# Designing a minibinder against a four helix bundle protein

Target, a four helix bundle protein: MSRHEDLKVYQRAVDLVVEVYRFSGSLPGEEKFGLINQVRRAATSIPLNIAEGSSSSSSKVFNRYLETALGSGYEVKTILTICERLNYGDRELILKLMPELDEIIAMLKGLIKSLK

Starting binder: MSPELRDLAAIIRRVQAVIQRLKDHLARHEAAPDAGSRDGIAHNAFMRIFIRGMEALLRYLQEVEREALAQ

Predicted structure:
């Protein structure tokens, strides 16, 4: 397993946080505050868990951080799927964001598998 | 304070806490007897890249907070 692949998914996850902030900023109305808060918290958790896990000397511990990051990735995907189906927010942003999120999820799955 | 600003402040504090934990980890490894070895140098360089990325994220989030407070 390469530390370069850890770094690649980490850097993409940091960029994803910025894009989630842009998309969730396009959600109008107070009834959407729960979705805004949830998606921002979940998106930020992805790179935070990768970074914090990277300091572990145990691949088992690092893998648990990666599994938490993956769970947060699925949480972001669930919220974006709700937004897409309800036609909430900027359509161009969500169409760009969903494929990038899917790629990050796939990379996390690959890393978790490689550490087993 | 609005719920959005309260949640953003909590996210910022979490990012700051992660940065501090990574910096503490790096400081311990820089002080280790094998810090000058090839593996020690590589590990510490890798940790600095993670820290720099978290600091960039922190600066972005603080900018978002600043803009929200200016409204």
């Amino acid at each position: 397993m390469s530390r370069h692949e850890d770094l690649k998914v980490y850097q993409r996850a940091v960029d994803l946080v910025v894009e989630v902030y842009r998309f969730s900023g396009s959600l109008p109305g107070e009834e959407k505050f729960g979705l805004i808060n949830q998606v921002r918290r979940a998106a930020t958790s992805i790179p935070l868990n990768i970074a914090e896990g990277s300091s572990s000397s145990s691949s088992k511990v690092f893998n648990r951080y990666l599994e938490t990051a993956l769970g947060s990735g699925y949480e972001v995907k669930t919220i974006l799927t709700i937004c897409e189906r309800l036609n909430y927010g900027d359509r161009e942003l969500i169409l760009k964001l969903m494929p990038e999120l899917d790629e990050i999820i796939a990379m996390l799955k690959g890393l978790i598998k490689s550490l087993k | 304070m609005s719920p959005e600003l309260r949640d953003l402040a909590a996210i910022i504090r979490r990012v700051q806490a992660v940065i501090q934990r990574l910096k503490d980890h790096l400081a311990r490894h820089e002080a280790a007897p094998d810090a000058g070895s090839r593996d020690g140098i590589a590990h510490n360089a890798f940790m600095r890249i993670f820290i720099r990325g978290m600091e960039a994220l922190l600066r972005y989030l603080q900018e978002v907070e600043r803009e929200a407070l200016a409204q």

All structures and outcomes described here are computed predictions, and none has been measured in an experiment.

## Contacts along the two binder helices

What does F46->A, in the binder's second helix, do?

Result: The design is predicted to bind about as well as the start, which remains the current lead. Phenylalanine lies against target R3 and L7, while alanine reaches only R3, so the ring seems to add little.

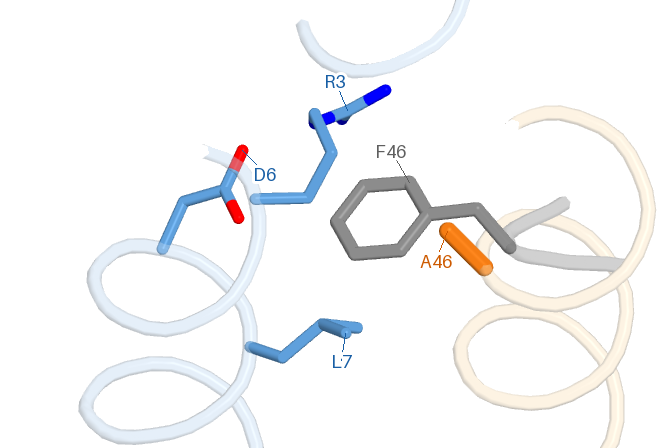
F46->A beside target R3, D6 and L7, with the old side chain gray, the new one orange and the target's residues blue. In every panel, a dashed line is a polar contact in that particular model; a bond that most other predictions lack is treated as absent in the text.

How does I11->Y, in the binder's first helix, fare?

Result: It comes out far behind in the prediction and is dropped. Isoleucine rests on target T44. Tyrosine keeps that contact and adds target R41, so lost contacts do not explain the outcome. The ring may be too bulky here.

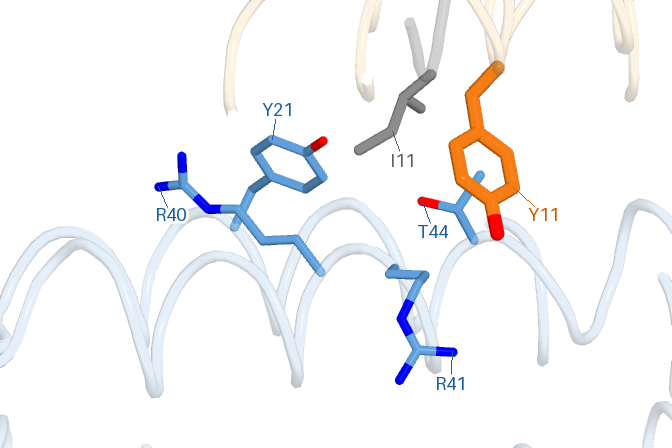
I11->Y near target R40, R41 and T44.

What follows from Y60->E, in the binder's second helix?

Result: This design is expected to be a much weaker binder and is set aside. Tyrosine covers target V18 and Y21, whereas glutamate only grazes V18. A charged group is probably a poor substitute for a ring on this hydrophobic patch.

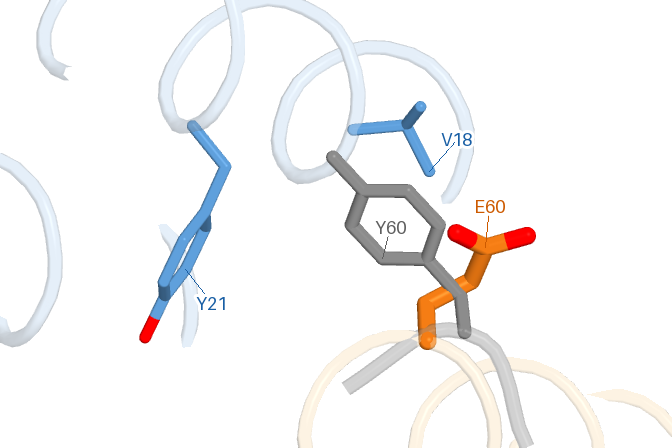
Y60->E opposite target V18 and Y21.

What about E4->Y, near the binder's N-terminus?

Result: Predicted binding hardly moves, so E4 stays. Both side chains touch target F33, and the hydrogen bond that tyrosine adds to target R40 brings no evident benefit.

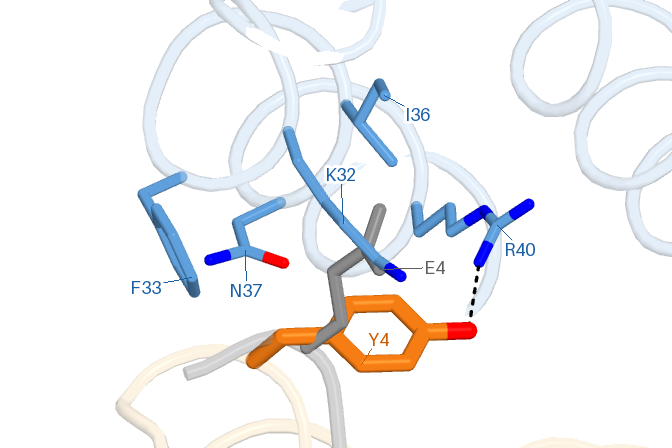
E4->Y among target F33, I36, N37 and R40.

Does R21->G, in the binder's first helix, make a difference?

Result: It comes out level in the prediction and is not kept. Arginine forms a salt bridge with target E52, while glycine has no lasting contact. The bridge appears dispensable, perhaps because water competes for both charges.

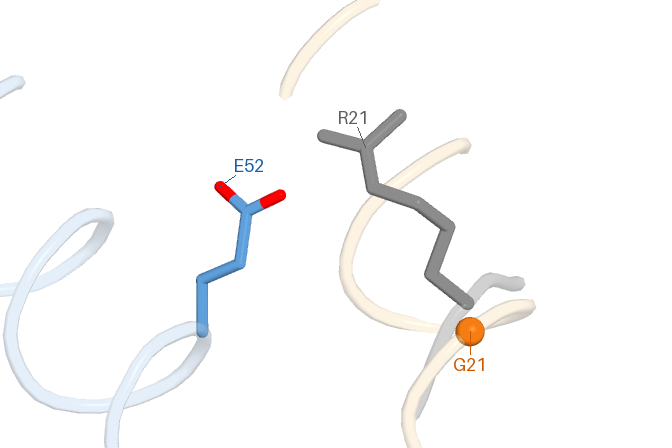
R21->G beside target E52.

## Around target L7 and Y10, with accompanying edits

How does the binder respond to F46->K?

Result: It is predicted to bind better and becomes the current lead. Lysine preserves the contact with target L7, hydrogen-bonds to the backbone of target R3 and forms a salt bridge with target D6. Since alanine changed little here, the gain probably comes from these polar contacts rather than from removing the ring.

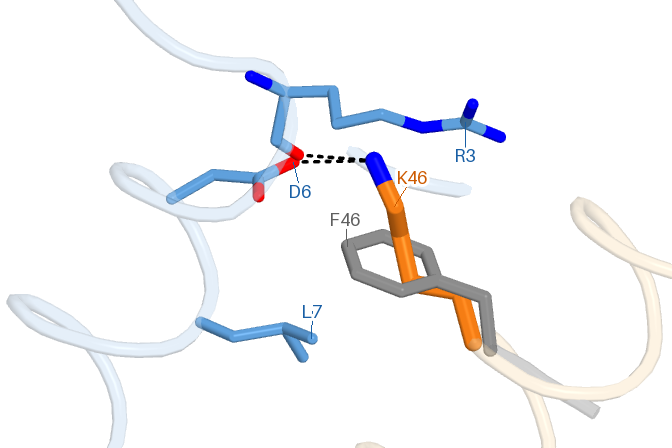
F46->K with target R3, D6 and L7.

What happens when the binder takes E4->N, F50->N and G53->F together?

Result: The combination is predicted to destabilize the complex greatly and is discarded. Binder N4 trades the current lead's salt bridge to target R40 for a hydrogen bond to target N37. In the second helix, N50 hydrogen-bonds to target Q11 but gives up the ring's contacts with target L7, I50, A51 and S54.

Binder F53 presses on target Q11 and V14, where glycine made little contact, and binder M47, I49 and M54 each lose a contact. Lost packing or new crowding could be responsible, but no edit is isolated.

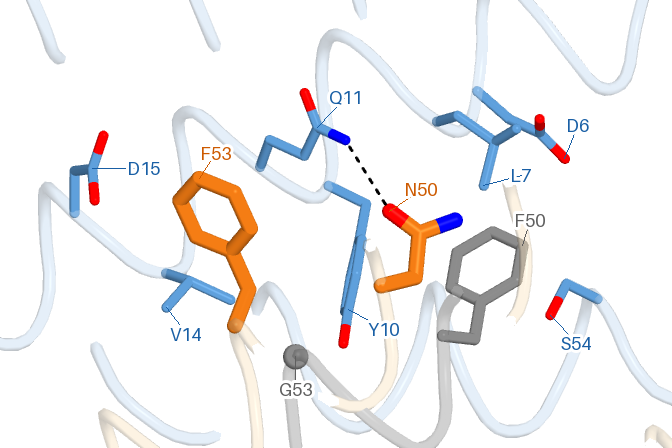
F50->N and G53->F near target L7, Y10, Q11 and V14.

Where does I49->F, in the binder's second helix, leave the design?

Result: It comes out ahead in the prediction, so the current lead now carries K46 and F49. Isoleucine meets only target L7, while phenylalanine also reaches target Y10, plausibly covering this nonpolar surface more fully. Binder M47 gains contact with target S54, although binder K46 loses its hydrogen bond to target R3.

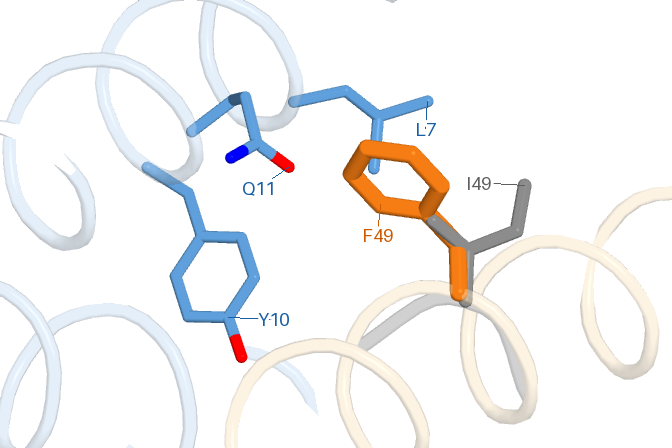
I49->F alongside target L7, Y10 and Q11.

What is the joint effect of binder edits L8->S, V18->E and F50->W?

Result: The design is predicted to bind far worse, and the current lead stands. Binder S8 loses leucine's faint contact with target Y21. Binder E18 hydrogen-bonds to the backbone of target E52 but puts like charges close together. Binder W50 adds contacts with target D6 and I50 and a hydrogen bond to target S54, while neighboring binder M47 and M54 lose some packing. Repulsion or crowding may outweigh the additions, though the causes cannot be separated.

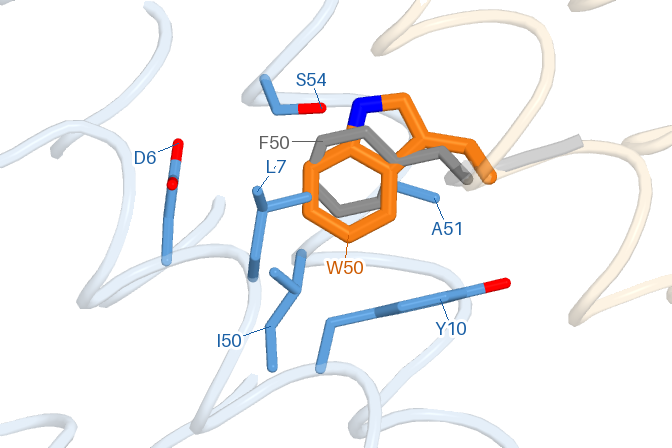
F50->W amid target D6, L7, Y10, I50 and S54.

## The target's F33 patch and the interface center

How do binder edits E4->V, I11->T and M54->L work together?

Result: This design is expected to be a stronger binder, and all three edits enter the current lead. Where E4 only brushed target N37, V4 sits against hydrophobic target F33 and I36. Binder T11 still meets target T44. Binder L54 holds on to target Y10 and L48 but lets go of P47 and A51.

The backbone of binder P3 also gains a hydrogen bond to target N37 as binder D7 loses one. Valine's nonpolar fit is a plausible contributor, but the credit belongs to the set.

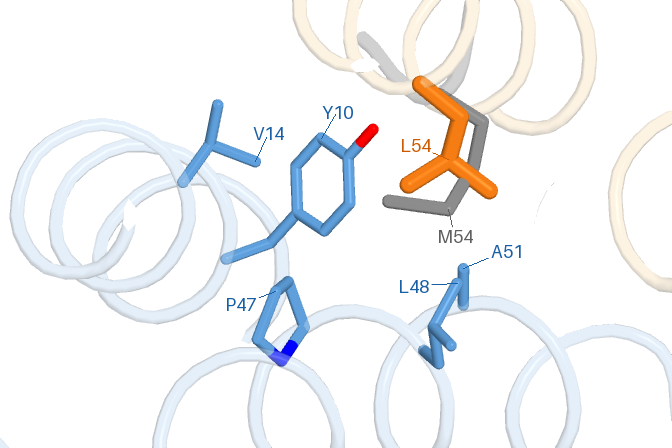
M54->L near target Y10, P47, L48 and A51.

What does P3->Y do at the start of the binder's first helix?

Result: Predicted binding is much the same, and proline stays. Tyrosine touches target F33 as proline does, and the backbone hydrogen bond to target N37 disappears without evident cost.

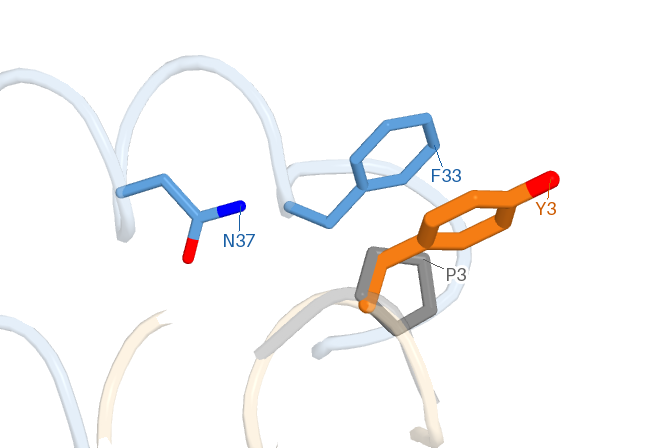
P3->Y beside target F33 and N37.

How does the binder fare with F50->M alone?

Result: It ties with the current lead in the prediction, so F50 remains. Methionine loses target L7 and S54 but retains target Y10 and A51, suggesting that a flexible hydrophobic chain can supply the packing that matters.

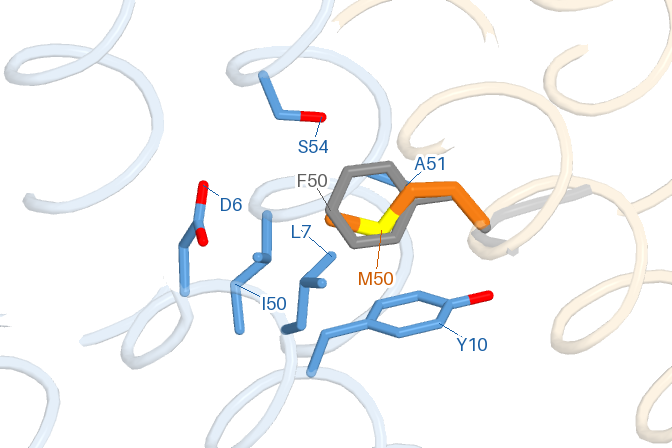
F50->M with target L7, Y10, A51 and S54.

Does D7->G, in the binder's first helix, matter?

Result: The edit is predicted neither to stabilize nor to destabilize the complex noticeably, and is not adopted. Aspartate leans on target N37 and glycine scarcely reaches it, so this contact seems minor.

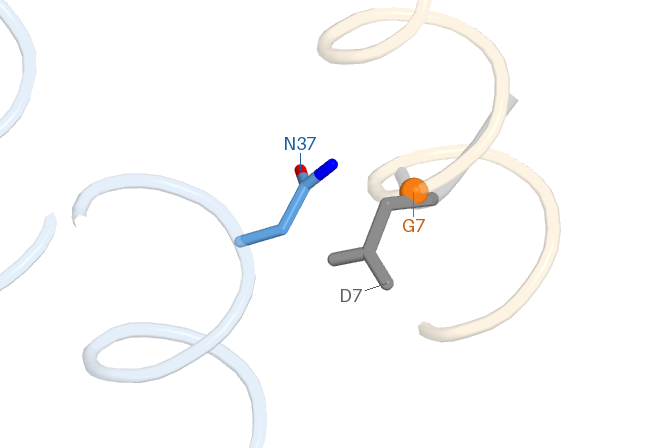
D7->G next to target N37.

## The hydrophobic face and its polar border

What comes of F49->A, F50->P and L61->F, all in the binder's second helix?

Result: The design falls far behind in the prediction and is dropped. Binder A49 only skims target L7 and Y10, and binder P50 loses target L7 and S54. Binder F61 adds target V17 and T44 to its contact with Y21. Removing adjacent rings probably costs packing, and proline may distort the helix, but each edit's share is unknown.

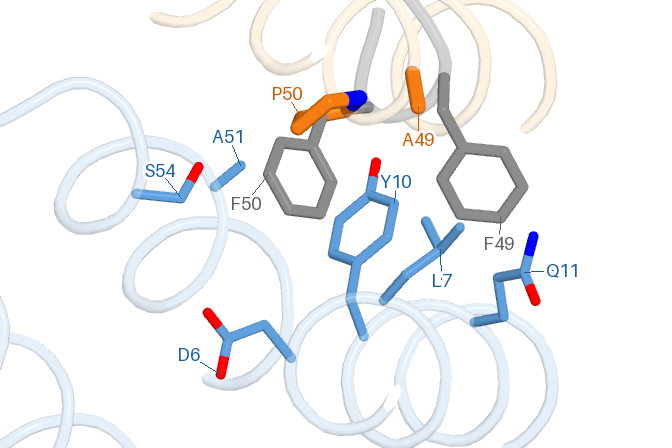
F50->P and F49->A near target L7, Y10, A51 and S54.

What if the binder combines D7->G, F50->M and Y60->F?

Result: It is expected to bind about equally well, leaving the current lead in place. Binder G7 again has little contact with target N37, while binder M50 meets target Y10, A51 and S54. Binder F60 covers target V18 and Y21 as tyrosine does, which suggests that the ring matters more than its hydroxyl.

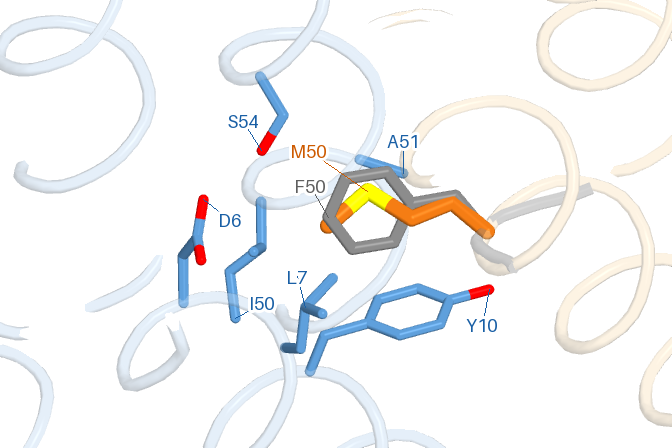
F50->M among target Y10, A51 and S54.

How do binder edits R14->K, R21->S and M47->L compare with the current lead?

Result: The prediction shows little difference, and none is kept. Binder K14 retains target L48 but loses the hydrogen bond to target S45. Binder S21 gives up the salt bridge to target E52, and binder L47 keeps target S55 but not S54. These lost contacts appear to contribute little.

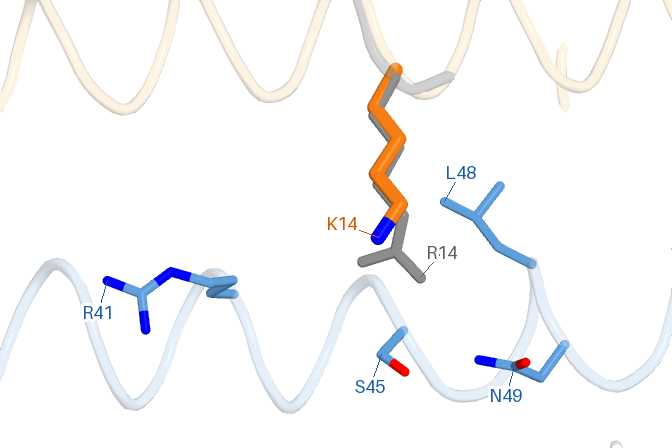
R14->K near target S45 and L48.

## The whole interface

The best design carries E4->V, I11->T, F46->K, I49->F and M54->L, and is predicted to bind far better than the start, with a confidently modelled interface.

Its sequence: MSPVLRDLAATIRRVQAVIQRLKDHLARHEAAPDAGSRDGIAHNAKMRFFIRGLEALLRYLQEVEREALAQ

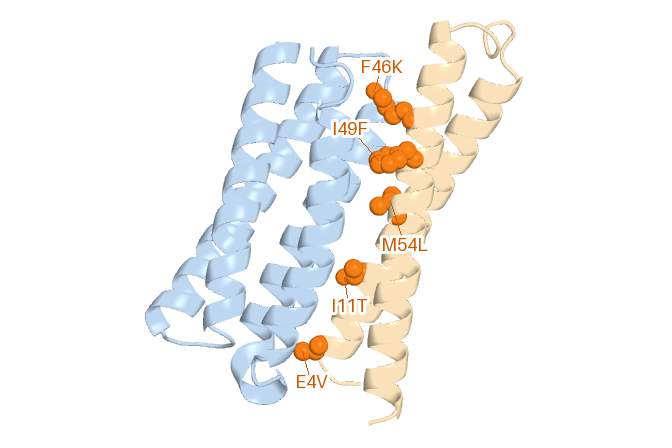
The final complex, with the target pale blue, the binder pale orange and side chains that differ from the start as orange spheres.

The predictions favor a hydrophobic face on the binder's second helix. That means an aromatic ring at 49 against target L7 and Y10, phenylalanine or methionine at 50 against target Y10 and A51, and tyrosine or phenylalanine at 60 over target V18 and Y21. They also favor lysine at binder position 46, beside target D6. Binder V4, T11 and L54 are supported as a group, while the polar contacts of binder positions 7, 14 and 21 seem to allow freedom.

The clearest things to avoid in the binder are tyrosine at 11 and glutamate at 60. Asparagine, tryptophan or proline at 50, a ring at 53 and a negative charge at 18 facing target E52 also deserve caution, although each is predicted to bind worse only as part of a combination.